The target, a DUF6894 family protein from Lichenihabitans sp. Uapishka_5: MPFLFIHLRDSEYCARDEGAEFDTPEAALAFGVKGAVALASEEIGKGHQGTAIVVNIEQEDGTRLLTSAVAVSVSPLMAVESYDIILQ

The starting binder, a 118-residue nanobody: QVQLQESGGGLVQAGGSLRLSCAGSGRFRGDDLLAWFRQAPGKEREFVSSIFPGIPYRVYRDSVKGRFTIARDNAANAVYLQMNSLKPEDTAVYYCAAVVGGLTYDYWGQGTQVTVSS

Modelled complex:
Amino acid sequence: MPFLFIHLRDSEYCARDEGAEFDTPEAALAFGVKGAVALASEEIGKGHQGTAIVVNIEQEDGTRLLTSAVAVSVSPLMAVESYDIILQ
Amino acid sequence: QVQLQESGGGLVQAGGSLRLSCAGSGRFRGDDLLAWFRQAPGKEREFVSSIFPGIPYRVYRDSVKGRFTIARDNAANAVYLQMNSLKPEDTAVYYCAAVVGGLTYDYWGQGTQVTVSS
């Protein structure tokens, strides 16, 4: 089983694990994505309008095998007026 | 439904050590995600470290890697943060948080204060 590292990166910090054996790089990516989704959700809950977290699956020498991103954004939209049919 | 309680905070001189503990009210499953966050005065809360109890997976913010160690004790249903070589910039309220049965950190402790004097 390959020994792989999960690396999370955004504009304000980056975090890298200690490594572990995984069946495949895709299995490692699934754990990284779960961690990234949780972090992205926490950033949005603090009132940020968007965040993006890059998830890299790496070998010990830094060779990148997979790259993914978890991105969340909240865009303000104009309110739609809803009163034009309630005239009695 | 999960209650988290932090302990182990305090005042320590730079270069010193503290160990934080997070106890859960229920048993953590292997695919739950446990984390430490911290918030310094006037700053946003930031990720410090995380662990999955069921696999040898530990993630650290780069600024604490090599100084902090996250560990689990499944028998005690607790997660620890060993903090060594503390610096004044580590001063913050430290929060334990969990992802349980979902994709978000929905469960948070009340926080424990860590103060590092120079």
């Amino acid at each position: 089983m390959p020994f792989l590292f999960i690396h999370l990166r955004d504009s304000e910090y980056c975090a890298r694990d200690e490594g572990a054996e995984f069946d495949t790089p895709e299995a490692a990516l699934a754990f990284g994505v779960k961690g990234a989704v949780a972090l992205a959700s926490e950033e949005i809950g603090k009132g940020h309008q968007g965040t993006a977290i890059v998830v890299n699956i790496e070998q010990e020498d830094g060779t990148r095998l997979l790259t993914s991103a978890v991105a969340v954004s909240v865009s303000p939209l104009m309110a739609v007026e809803s009163y034009d049919i309630i005239l009695q | 439904q999960v209650q988290l309680q932090e302990s182990g905070g305090g005042l320590v001189q730079a270069g010193g050590s503290l160990r934080l503990s997070c106890a859960g009210s229920g048993r953590f499953r292997g695919d739950d995600l446990l984390a430490w966050f911290r918030q310094a005065p006037g700053k946003e809360r930031e990720f410090v470290s995380s662990i999955f109890p069921g696999i040898p997976y530990r993630v650290y913010r780069d600024s604490v890697k090599g100084r902090f160690t996250i560990a689990r004790d499944n028998a005690a249903n607790a997660v620890y943060l060993q903090m060594n070589s503390l610096k004044p910039e580590d001063t913050a309220v430290y929060y334990c948080a969990a992802v349980v049965g979902g994709l978000t950190y929905d469960y948070w402790g009340q926080g424990t204060q860590v103060t590092v004097s120079s």

The site comprised a helical face of the target from Phe31 to Lys46, strand residues including Ile6 and Cys14 to Arg16, and neighbouring loops. Numbering is sequential along each chain and follows no antibody scheme. All structures and effects on binding were computed from a model's assessment of the interface, and none was measured. Each mutant was compared with its parent, the best design so far.

The first mutant carried leucine in place of Phe52 and phenylalanine in place of Tyr105, and its predicted affinity fell sharply. In CDR2, residue 52 kept target Phe31 but lost Lys34, while in CDR3, residue 105 stayed against target Ala38. These modest changes did not explain the drop or single out either swap.

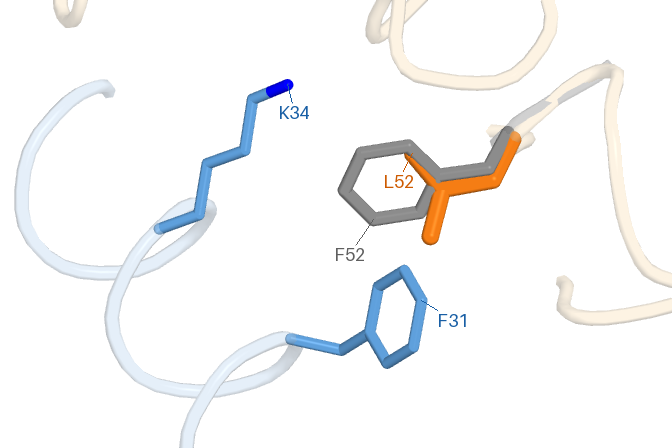
Leucine in place of Phe52 beside target Phe31 and Lys34, with the old side chain gray, the new one orange and target residues blue. Here and below, any dashes link polar atoms that lie close in one sampled model; the description keeps to bonds found in a majority of the models.

Grafting on valine in place of Phe52 and serine in place of Ile55 improved the modelled grip, and this mutant became the parent. Both smaller CDR2 residues still met target Phe31. Binder Pro56 gained target Phe22 and binder Lys65 gained target Glu18, suggesting that the loop had settled differently. Several contacts lapsed, including residue 52's with target Lys34 and binder Arg58's backbone hydrogen bond to target Glu18.

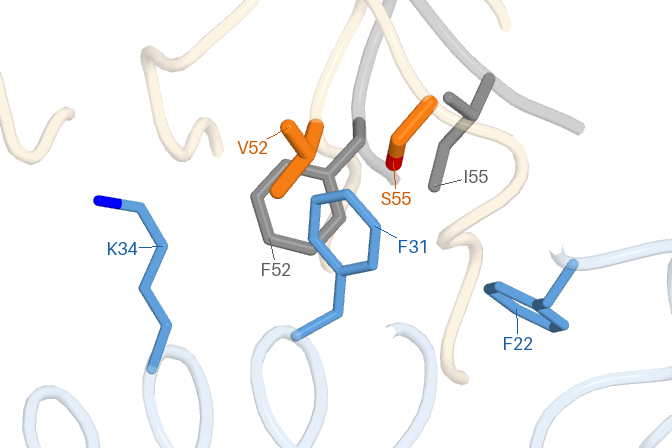
Valine in place of Phe52 and serine in place of Ile55, with target Phe22, Phe31 and Lys34.

With isoleucine in place of Leu33 and glutamate in place of Leu103, binding was computed to be far weaker than the parent's. Leu33 in CDR1 had rested on target Lys34, and Leu103 in CDR3 had grazed target Val37 and Ala38. The mutant could not be placed reliably; branching near the backbone or a charge beside nonpolar residues may have been responsible.

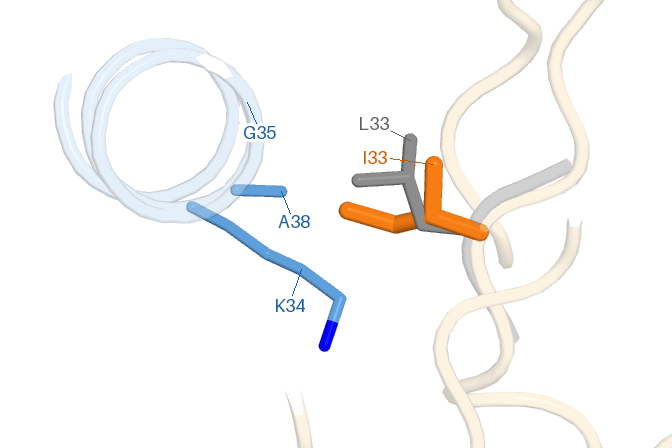
Isoleucine in place of Leu33, overlaid on the parent's pose, with target Lys34, Gly35 and Ala38.

Lysine in place of Gly102 made for a much looser predicted binder, with no dependable pose. This CDR3 glycine had only brushed target Lys34, and the loop may have needed its flexibility or small size.

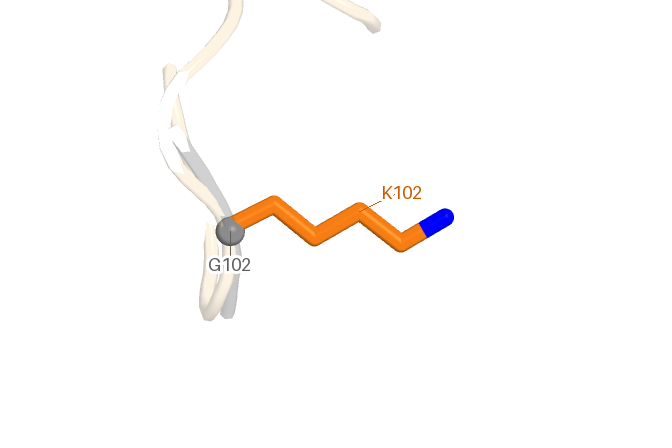
Lysine in place of Gly102, with no target residue near enough to draw.

The mutant with isoleucine in place of Gly102 was expected to bind far less avidly, and its placement was uncertain too. Charged and nonpolar replacements had fared alike, pointing to the loss of glycine more than to repulsion from target Lys34.

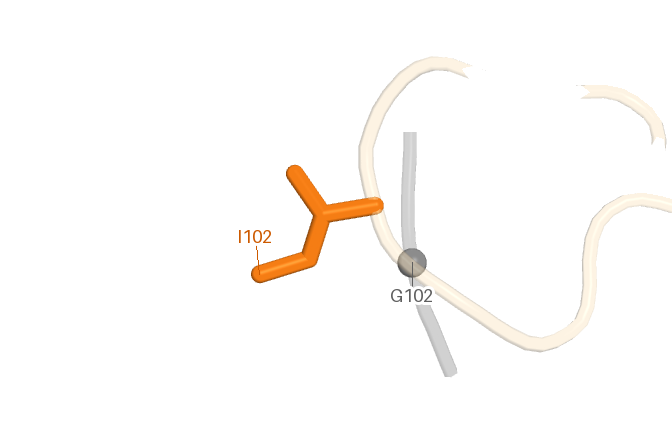
Isoleucine in place of Gly102, overlaid on the parent's pose, with no target residue within drawing range.

The binder was next modified with phenylalanine in place of Leu33, and its predicted affinity held about steady. The ring kept target Lys34 and added Phe31 and Gly35, but binder Phe37 lost target Glu42. Gain and loss may have cancelled, and the swap was not kept.

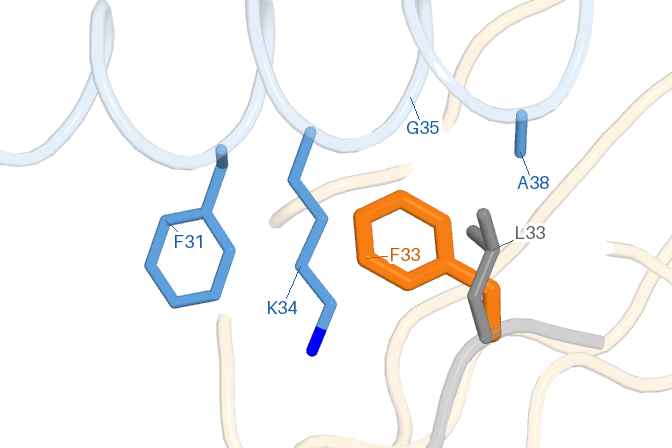
Phenylalanine in place of Leu33, with target Phe31, Lys34, Gly35 and Ala38.

Introducing tyrosine in place of Leu33 and asparagine in place of Tyr57 greatly loosened the modelled grip, leaving no trustworthy pose. Tyr57 in CDR2 had covered target Ile6 and Phe31, a nonpolar patch that a short amide would probably fill poorly. Tyrosine near target Lys34 could also have contributed.

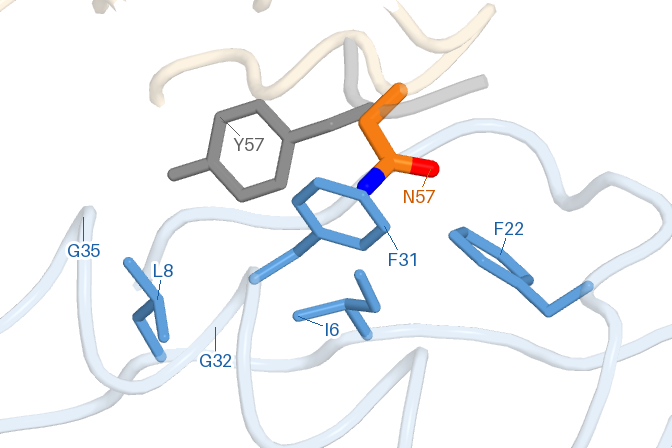
Asparagine in place of Tyr57, overlaid on the parent's pose, with target residues including Ile6 and Phe31.

For arginine in place of Val59 and glutamate in place of Tyr105, computed binding was much weaker and the complex was left unresolved. Val59 in CDR2 had lain on target Ala15 and Arg16, and binder Tyr105 on target Ala38. Both swaps put charge where packing was likely needed, and the arginine risked repelling target Arg16.

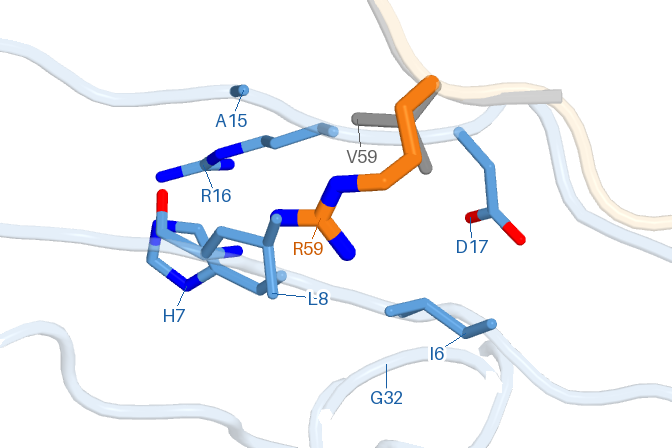
Arginine in place of Val59, overlaid on the parent's pose, with target residues including Ala15, Arg16 and Asp17.

Phenylalanine in place of Pro56 and isoleucine in place of Val59 were predicted to make a far looser binder. Isoleucine added target Leu8 and Asp17 to valine's contacts. However, phenylalanine found no stable partner where proline had met target Ala20 and Phe22, and binder Lys65 lost target Glu18. Those losses may have outweighed the extra packing.

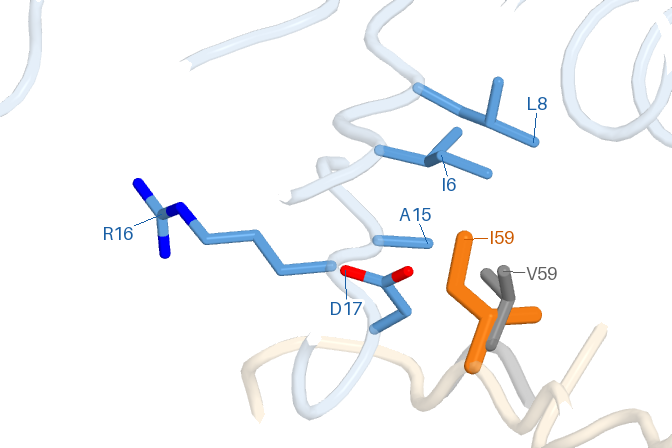
Isoleucine in place of Val59, with target Ile6, Leu8, Ala15, Arg16 and Asp17.

The mutant with phenylalanine in place of Leu33 and arginine in place of Tyr105 was expected to bind much less avidly, and no clear pose emerged. Since Phe33 alone had been about neutral, the likely cause was arginine, whose charge would find no partner in the methyl group of target Ala38.

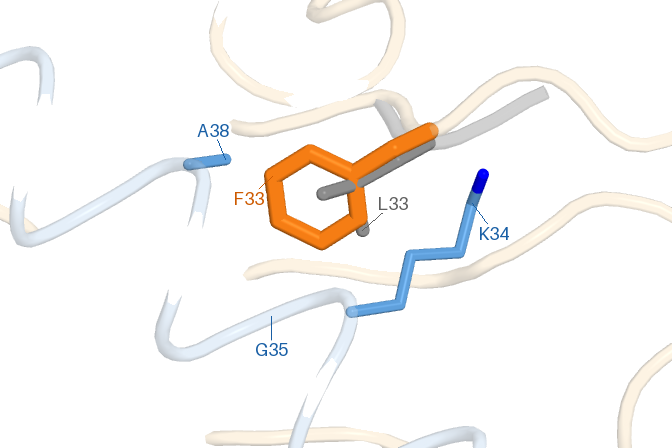
Phenylalanine in place of Leu33, overlaid on the parent's pose, with target Lys34, Gly35 and Ala38.

When the binder received leucine in place of Thr104, its predicted affinity fell steeply and its position became uncertain. The CDR3 threonine had sat against target Ser41, a small polar residue that may have suited a bulkier, purely nonpolar neighbour poorly.

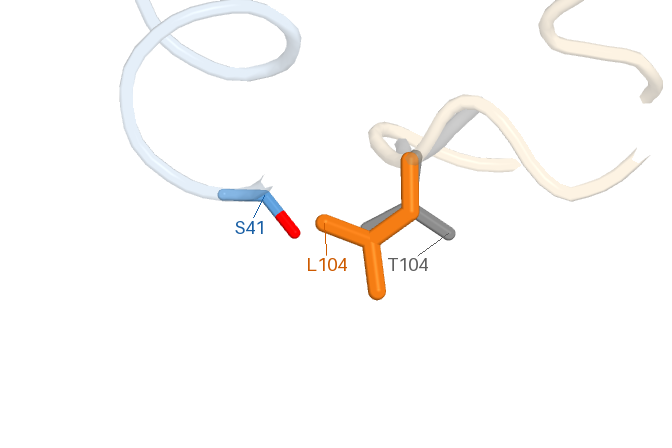
Leucine in place of Thr104, overlaid on the parent's pose, with target Ser41.

Putting histidine in place of Tyr57 and lysine in place of Tyr105 severely weakened the modelled grip, without a reliable complex to inspect. The tyrosines had supplied packing on target Ile6 and Phe31 and on target Ala38, respectively. More polar replacements plausibly suited those surfaces less well, though their effects could not be separated.

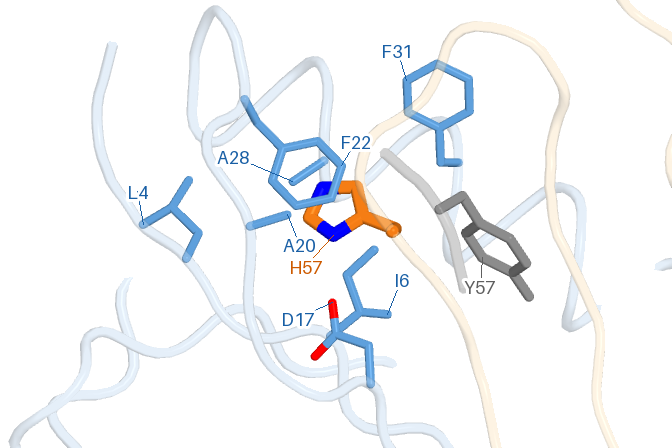
Histidine in place of Tyr57, overlaid on the parent's pose, with target residues including Ile6, Phe22 and Phe31.

With isoleucine in place of Ser55, restoring the starting residue, binding was computed to be far weaker, and no pose was convincing. Serine therefore mattered, at least alongside binder Val52. Both serine and isoleucine had reached target Phe31 in earlier designs, so that contact alone did not explain the preference.

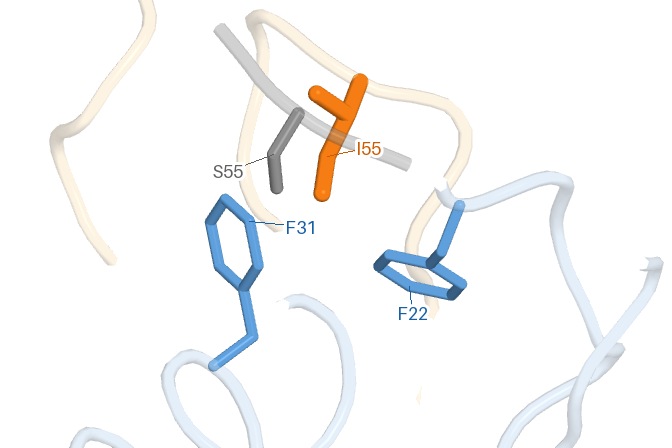
Isoleucine in place of Ser55, with target Phe22 and Phe31.

Glycine in place of Leu103 gave a much looser predicted binder that could not be positioned with confidence. Leucine's glancing contacts with target Val37 and Ala38 hardly accounted for this, so it may have helped to shape CDR3.

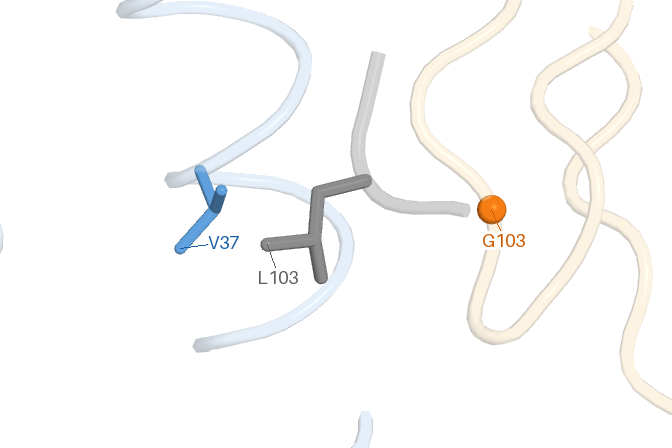
Glycine in place of Leu103, overlaid on the parent's pose, with target Val37.

The mutant with phenylalanine in place of Tyr105 was expected to bind more avidly, and it became the parent. The ring remained on target Ala38, where shedding the hydroxyl probably gave a better nonpolar match. This cast suspicion on Leu52 in the first mutant, although the background there was different.

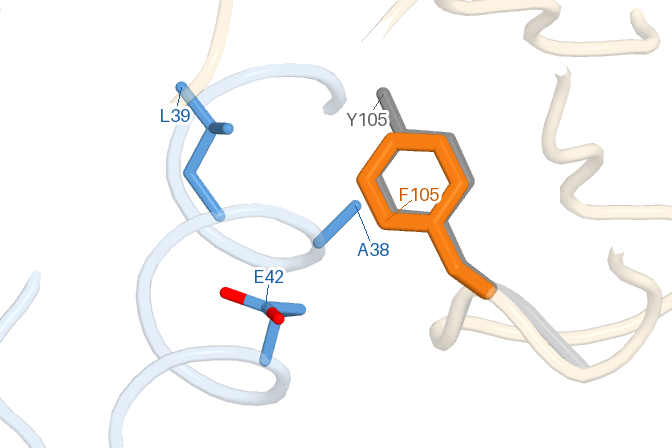
Phenylalanine in place of Tyr105, with target Ala38, Leu39 and Glu42.

That parent was modified with lysine in place of Arg58, and its predicted affinity dropped heavily. Both CDR2 residues were positively charged, and both merely skimmed target Arg16, Asp17 and Glu18. The contacts offered no explanation.

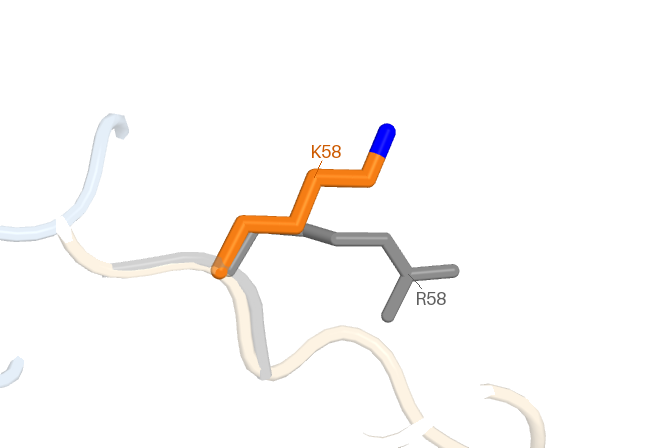
Lysine in place of Arg58, with no target residue close enough to show.

Grafting on phenylalanine in place of Tyr57 and methionine in place of Phe105 greatly loosened the modelled grip and left the pose in doubt. One swap removed a hydroxyl from the ring on target Ile6 and Phe31, and the other replaced the ring on target Ala38 with a flexible chain. Either could have been costly.

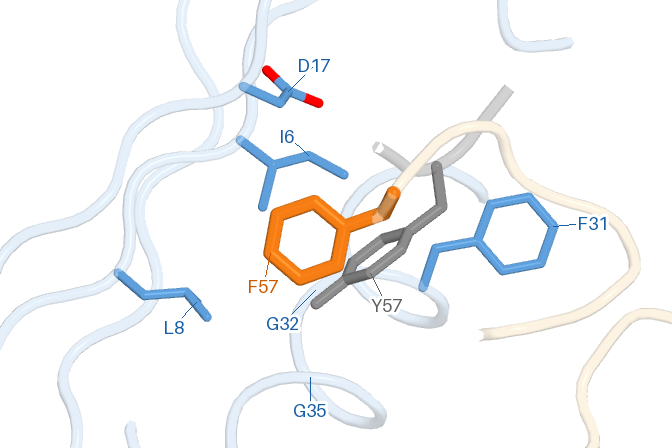
Phenylalanine in place of Tyr57, with target residues including Ile6, Asp17 and Phe31.

The best design carried valine in place of Phe52, serine in place of Ile55 and phenylalanine in place of Tyr105. Its interface was confidently modelled, and it was predicted to bind far better than the starting nanobody.

Its sequence: QVQLQESGGGLVQAGGSLRLSCAGSGRFRGDDLLAWFRQAPGKEREFVSSIVPGSPYRVYRDSVKGRFTIARDNAANAVYLQMNSLKPEDTAVYYCAAVVGGLTFDYWGQGTQVTVSS

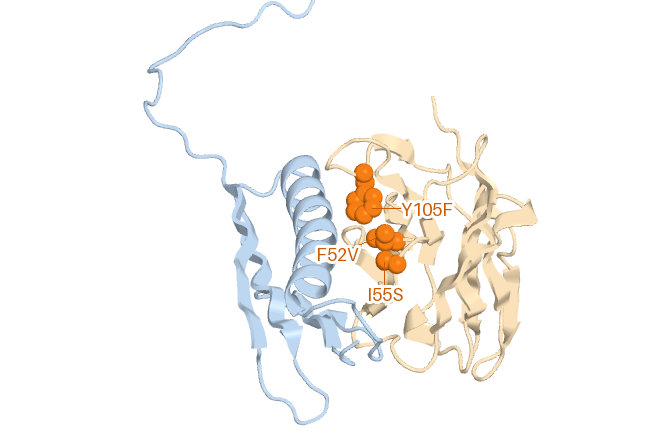
The final complex, with the target pale blue, the binder pale orange and the changed side chains as orange spheres.

Overall, the predictions favored a binder with small Val52 and Ser55 against target Phe31, Pro56 on target Phe22, Tyr57 across target Ile6 and Phe31, and compact Val59 on target Ala15 and Arg16. In CDR3 they favored small, polar Thr104 at target Ser41 and a nonpolar aromatic ring, Phe105, at target Ala38.

The framework, which was never varied, supplied much of the remaining interface. Binder Tyr60 and Asp62 made backbone hydrogen bonds to target Arg16 and Cys14. Binder Phe37, Phe47 and Trp108 covered the region around target Leu39 and Glu42, and binder Glu44, Arg45 and Asp62 formed salt bridges with target Lys46, Glu42 and Arg16, respectively.

The predictions argued against charge at binder position 105, isoleucine at 55 alongside Val52, and the tested replacements of Arg58, Gly102 and Leu103, however lightly those three touched the target. Extra contacts, as at positions 33 and 59, were no guarantee of better predicted binding.